Mutations in a minibinder against nucleoside 2-deoxyribosyltransferase

The target is nucleoside 2-deoxyribosyltransferase from Desulfovibrio: MNAIPANTDQLTVYTVASYRHLHAVRLFQAQLRLLPGVRVLDWTWAAAPLGLPVNERRQWMNAGKSCAMAEFCETSCGQADLMVYLGDSGKDTAVQIGMAKAIGTPILGIAGPLEEPGLMLHSAVAEWVPGPFEAIGRIKRMARCRLHGEADQDCRSCRAERSCTMATNSI

The starting design is a 64-residue minibinder: MSKKEAIKIIKISIGDFIDQIKRILEKVEDGDSDEEKLEKIRKALKLLKFGIDNFIKFYEENNS

All structures and outcomes here are computed predictions about the interface, not measurements.

The first candidate, S13A, is predicted to bind the target more avidly than the starting design. Ser13, in the binder's first helix, lies against target His23 and Leu27, and alanine keeps both contacts. The gain plausibly comes from removing a hydroxyl beside a hydrophobic leucine, and from alanine's preference for helices. S13A is carried forward.

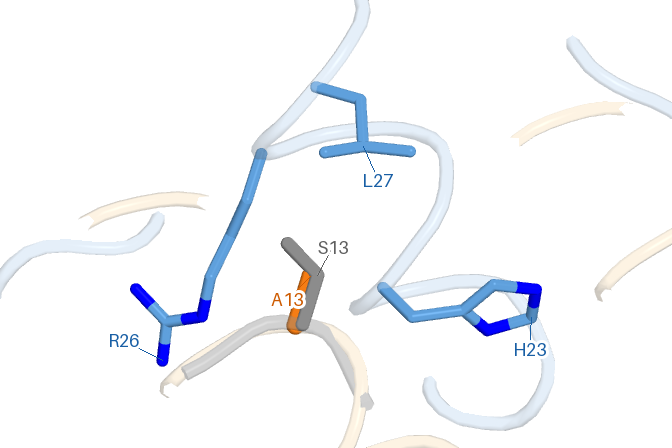
S13A is shown with target His23, Arg26 and Leu27, with the old side chain in gray, the new one in orange and target residues in blue. In every panel, a dashed line is a polar contact in that particular model; only those that persist from model to model count as bonds in the text.

With F50I applied, predicted binding is much weaker than for the best design so far. Phe50, in the binder's second helix, nestles among target His21, Leu86, Pro113 and Pro132. The isoleucine variant cannot be placed reliably on the target, which suggests that a shorter, branched side chain cannot replace a broad ring here. Phe50 stays.

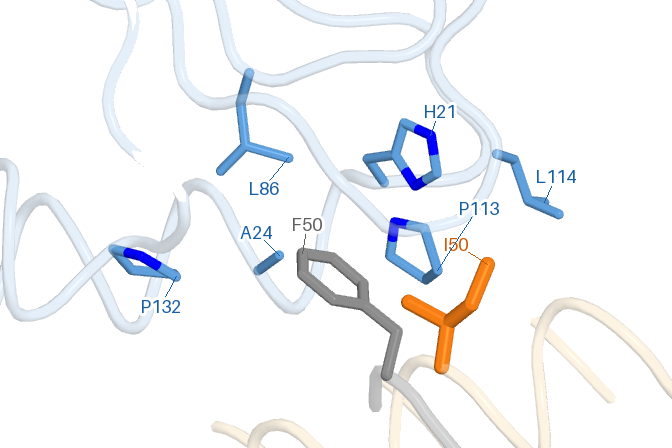
F50I is shown with target His21, Ala24, Leu86, Pro113, Leu114 and Pro132.

In predicted binding, I12R/F58M makes the binder far inferior to the best design so far. Binder Ile12 touches target Arg26, while Phe58, in the second helix, covers target Leu27 and Gln31. No dependable complex emerges after the change. Repulsion between arginines and loss of the ring are both possible causes, and the pair is dropped.

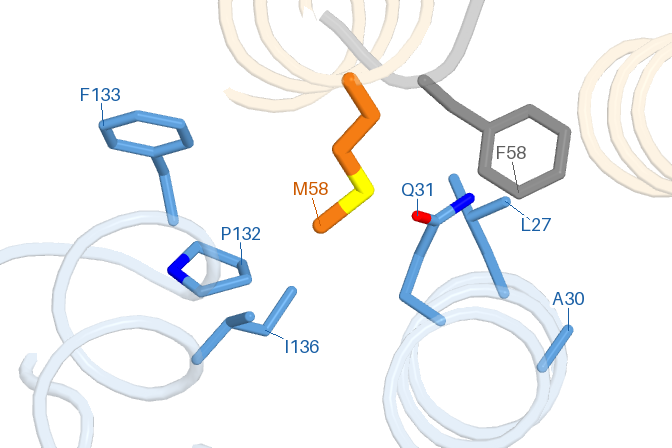
F58M is shown with target Leu27, Ala30, Gln31, Pro132, Phe133 and Ile136.

The F17S/F58V candidate is expected to bind much less avidly than the best design so far. It strips the binder of rings that meet target His23 (from position 17) and target Leu27 and Gln31 (from 58), and its placement becomes uncertain. Lost hydrophobic surface may be responsible, at either position or both. Neither mutation is kept.

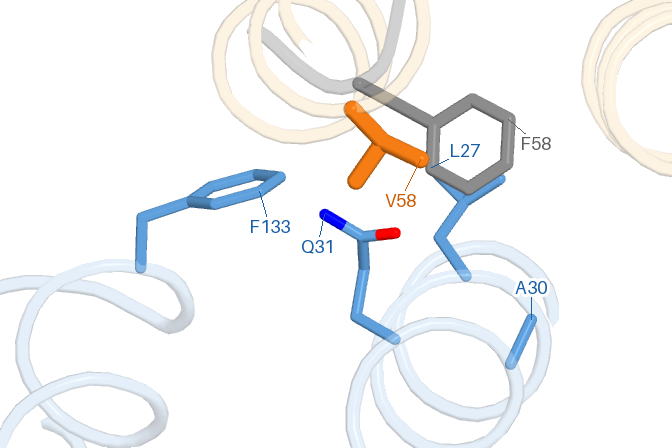
F58V, overlaid on the earlier design's pose, is shown with target Leu27, Ala30, Gln31 and Phe133.

With D16I/E61H, modelled binding is sharply reduced. Binder Asp16 forms a salt bridge with target Arg26 and touches target Leu22 and His23, while binder Glu61 rests on target Phe133. Isoleucine cannot supply the negative charge, an appealing explanation, but the variant has no trustworthy bound structure and histidine may also contribute. Both mutations are discarded.

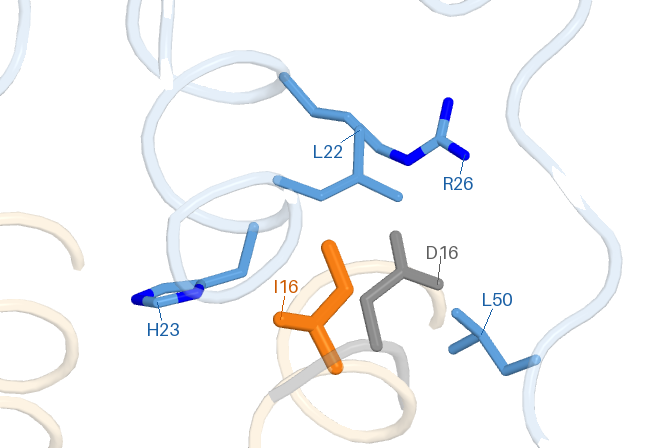
D16I, overlaid on the earlier design's pose, is shown with target Leu22, His23, Arg26 and Leu50.

As a binder, F55L/E61I is predicted to be superior to the best design so far. In the second helix, Leu55 retains the phenylalanine's contact with target Leu27 but gives up target His23. Ile61 meets target Phe133 as glutamate does, and a nonpolar side chain may suit that ring better, though neither mutation is tested alone. The gain comes even though binder Lys27 now sits near the like-charged target Arg20. Both mutations join S13A.

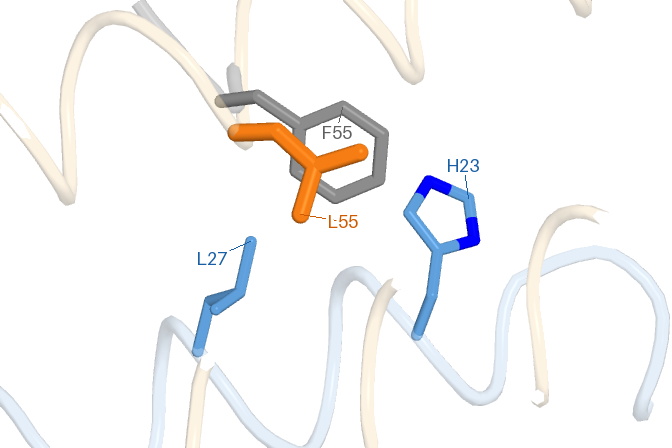
F55L is shown with target His23 and Leu27.

The F50W candidate is expected to bind about as well as the best design so far. Tryptophan keeps target His21, Leu86 and Pro113, and trades target Pro132 for Ala24 and Gly112. This pocket seems to accept a larger aromatic ring without rewarding it, so the binder retains Phe50.

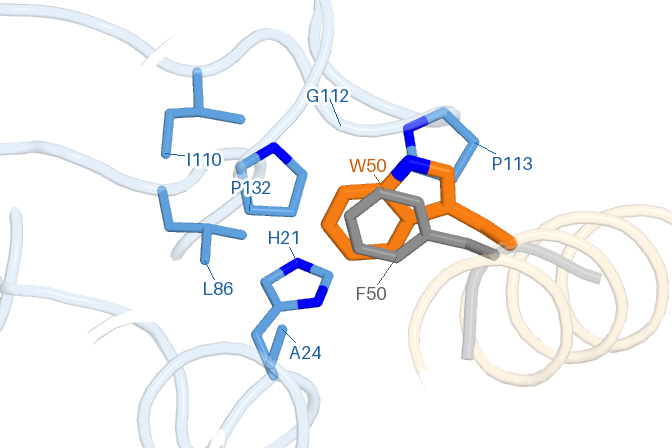
F50W is shown with target His21, Ala24, Leu86, Ile110, Gly112, Pro113 and Pro132.

With F50W/F58V applied, binding is expected to fall steeply. Binder Trp50 moves from target His21 toward Ile110 and Gly112. Binder Val58 abandons target Leu27, Ala30 and Gln31 and reaches only Phe133, while binder Met1, Ile12 and Ala13 also lose contacts. Because F50W alone is neutral, the damage probably comes from F58V, by itself or in combination. The pair is rejected.

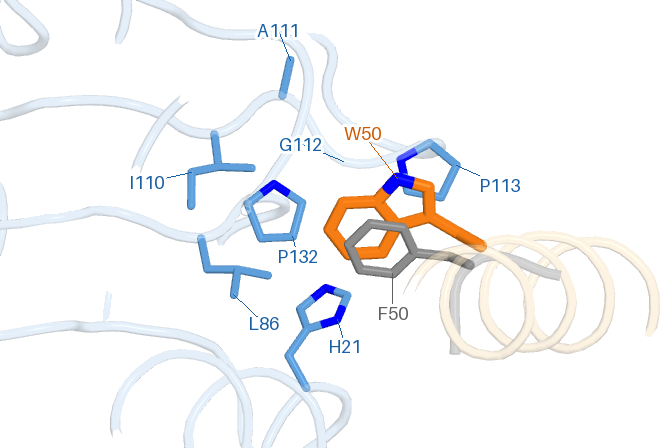
F50W is shown with target His21, Leu86, Ile110, Ala111, Gly112, Pro113 and Pro132.

In computed binding, F17L/I61E leaves the binder on par with the best design so far. Binder Leu17 still meets target His23, the restored Glu61 still meets target Phe133, and binder Lys27 is no longer close to target Arg20. Position 17 apparently needs no ring, although opposing effects of the two mutations could cancel. Neither is adopted.

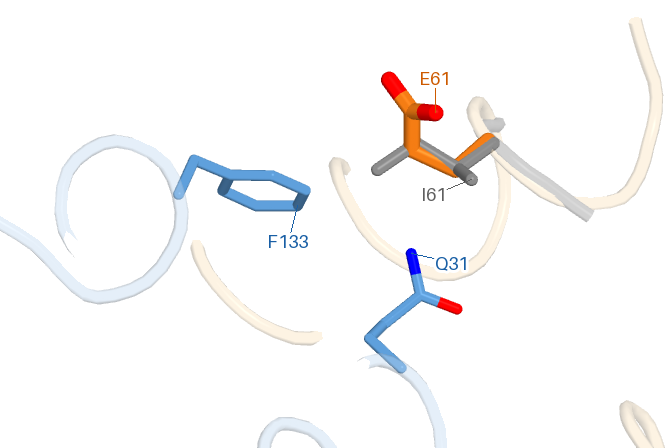
I61E is shown with target Gln31 and Phe133.

The K46A/L47P candidate is predicted to bind far less avidly than the best design so far. Both original residues reach target Leu114 from the second helix. Binder Ala46 keeps that contact and adds target Pro113, while binder Pro47 stays on target Arg20 but exchanges Leu114 for His21. In the first helix, Ala13 loses target His23 and Leu27, and Asp16 loses target Leu22. Proline lacks the backbone hydrogen bond donor that a helix needs, so distortion is plausible, but K46A may share the blame. Both are set aside.

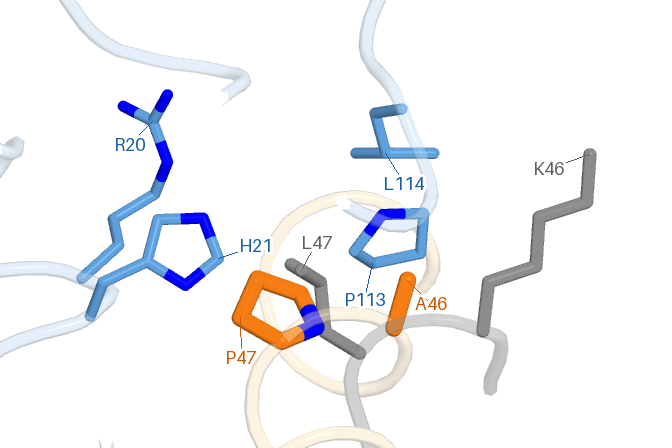
K46A/L47P is shown with target Arg20, His21, Pro113 and Leu114.

With F58M alone, predicted binding is greatly reduced. Binder Phe58 spans target Leu27, Ala30 and Gln31, whereas the methionine variant finds no convincing position on the target. Hydrophobicity by itself seems insufficient here, and the flat, rigid ring probably matters. Phe58 remains.

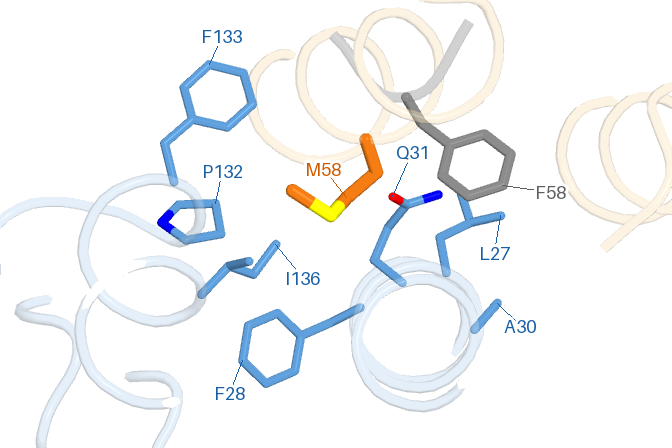
F58M is shown with target Leu27, Phe28, Ala30, Gln31, Pro132, Phe133 and Ile136.

In terms of modelled binding, K46M makes the binder far inferior to the best design so far. Methionine preserves the lysine's contact with target Leu114 and adds Pro113, and binder Asn54 gains target Pro132. These contacts do not explain the drop, a reminder that touching more of the target need not help. Lys46 is retained.

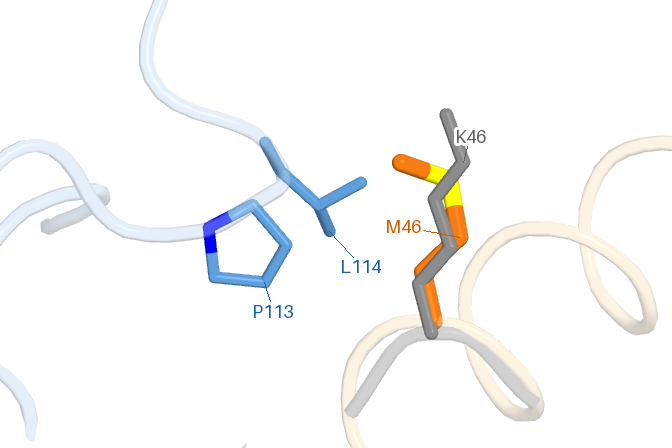
K46M is shown with target Pro113 and Leu114.

The G51Q/I61K candidate is expected to bind much more weakly than the best design so far. Binder Gly51 only grazes target His23, whereas glutamine leans on it and hydrogen bonds to target His21 and the Arg20 backbone. Binder Lys61 stays on target Phe133. However, binder Met1 and Ile9 lose target Ala30, and binder Asp16 loses packing against target Arg26. Bulk at 51 may shift the binder, or a positive charge at 61 may be unwelcome. Neither mutation is kept.

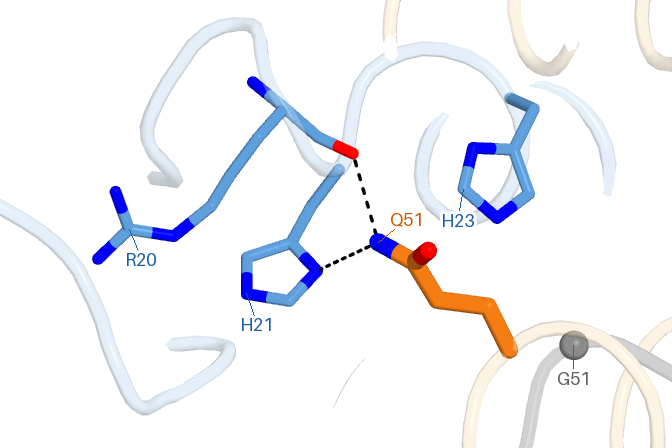
G51Q is shown with target Arg20, His21 and His23.

With M1W/F58Y applied, predicted binding is much diminished. In the binder's N-terminal loop, Trp1 keeps target Ala30 and Leu34, adds Gln31 and hydrogen bonds to the Ala30 backbone. Binder Tyr58 keeps target Leu27 and Gln31, swaps Ala30 for Phe28 and Phe133, and hydrogen bonds to the Phe28 backbone. Meanwhile binder Ile12 and Asp16 lose packing against target Arg26, and Asp16 also leaves target Leu22. Accommodating the larger side chains may cost more than the new bonds return, and the pair is dropped.

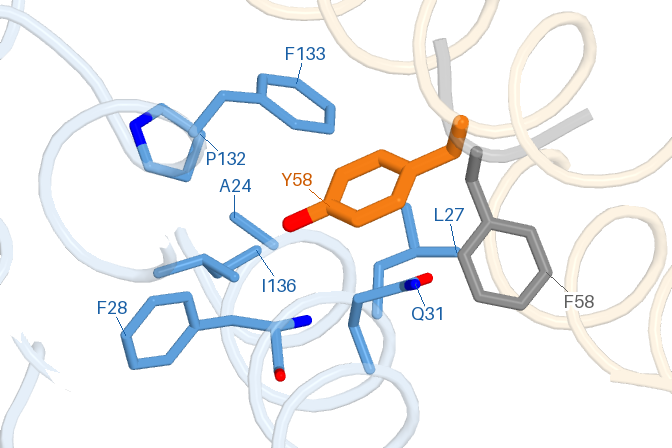
F58Y is shown with target Ala24, Leu27, Phe28, Gln31, Pro132, Phe133 and Ile136.

In predicted binding, F17V/Q20A is superior to the best design so far. Both first-helix side chains shrink: Val17 still touches target His23, and Ala20 keeps target Arg20 while releasing Tyr19. Binder Phe50 now reaches target His23, binder Asn54 hydrogen bonds to that histidine, and binder Phe58 gains target Phe133. Binder Lys27 is no longer near target Arg20, and binder Asp16 loses packing against target Arg26 but keeps the salt bridge. Together, the smaller residues may let the second helix settle closer. Both are carried forward.

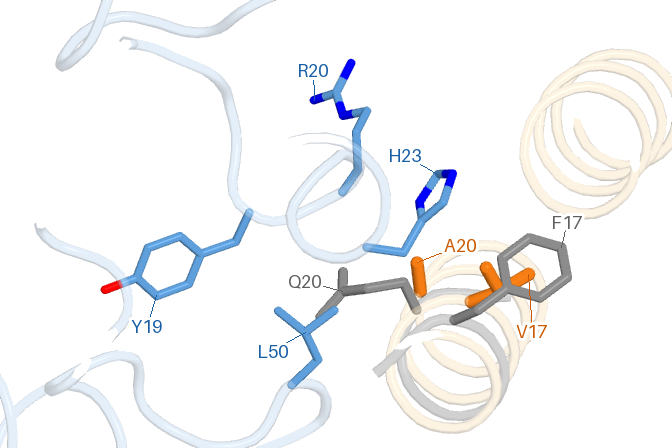
F17V/Q20A is shown with target Tyr19, Arg20, His23 and Leu50.

The I61S candidate is predicted to bind less avidly than the best design so far. Binder Ile61 rests against target Phe133, while serine only brushes that ring and target Gln31. Binder Phe58 also loses target Phe133, and binder Asn62 loses its hydrogen bond to target Gln31. Serine seems too short to support this end of the interface, so Ile61 stays.

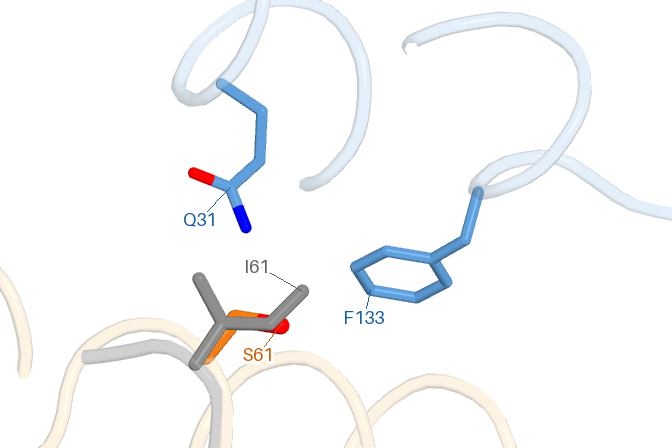
I61S is shown with target Gln31 and Phe133.

The best design overall, predicted to bind far better than the start, carries S13A/F17V/Q20A/F55L/E61I: MSKKEAIKIIKIAIGDVIDAIKRILEKVEDGDSDEEKLEKIRKALKLLKFGIDNLIKFYEINNS

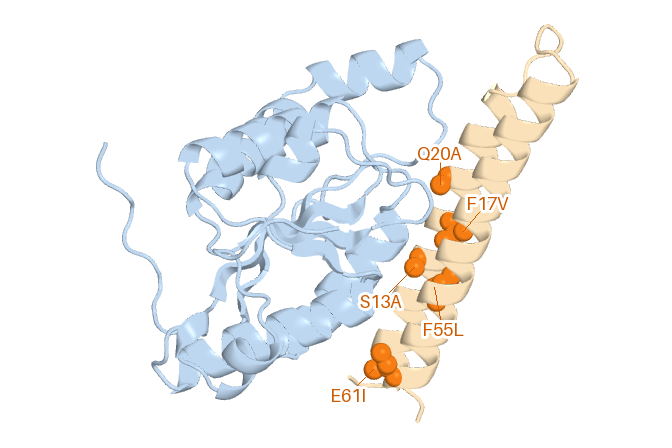
The whole final complex is shown with the target in pale blue, the binder in pale orange and the side chains that differ from the start as orange spheres.

Against this target, the predictions favor two aromatic anchors on the binder's second helix. Position 50 takes phenylalanine or tryptophan against target His21, Leu86 and Pro113, and position 58 does best with phenylalanine against target Leu27, Gln31 and Phe133. Around them, the favored binder has Lys46 at target Leu114, Leu55 at target Leu27, Asn54 hydrogen bonded to target His23, and a side chain at 61, such as isoleucine, large enough to reach target Phe133. On the first helix, the predictions favor small nonpolar residues at 13, 17 and 20, facing target Arg20, His23 and Leu27, with binder Asp16 paired to target Arg26.

The clearest things to avoid in the binder are isoleucine at 50, methionine at 46 or 58, and serine at 61. With less certainty, because they appear only in pairs, the predictions also discourage arginine at 12, loss of the charge at 16, proline at 47, valine or tyrosine at 58, and extra bulk at 1 or 51.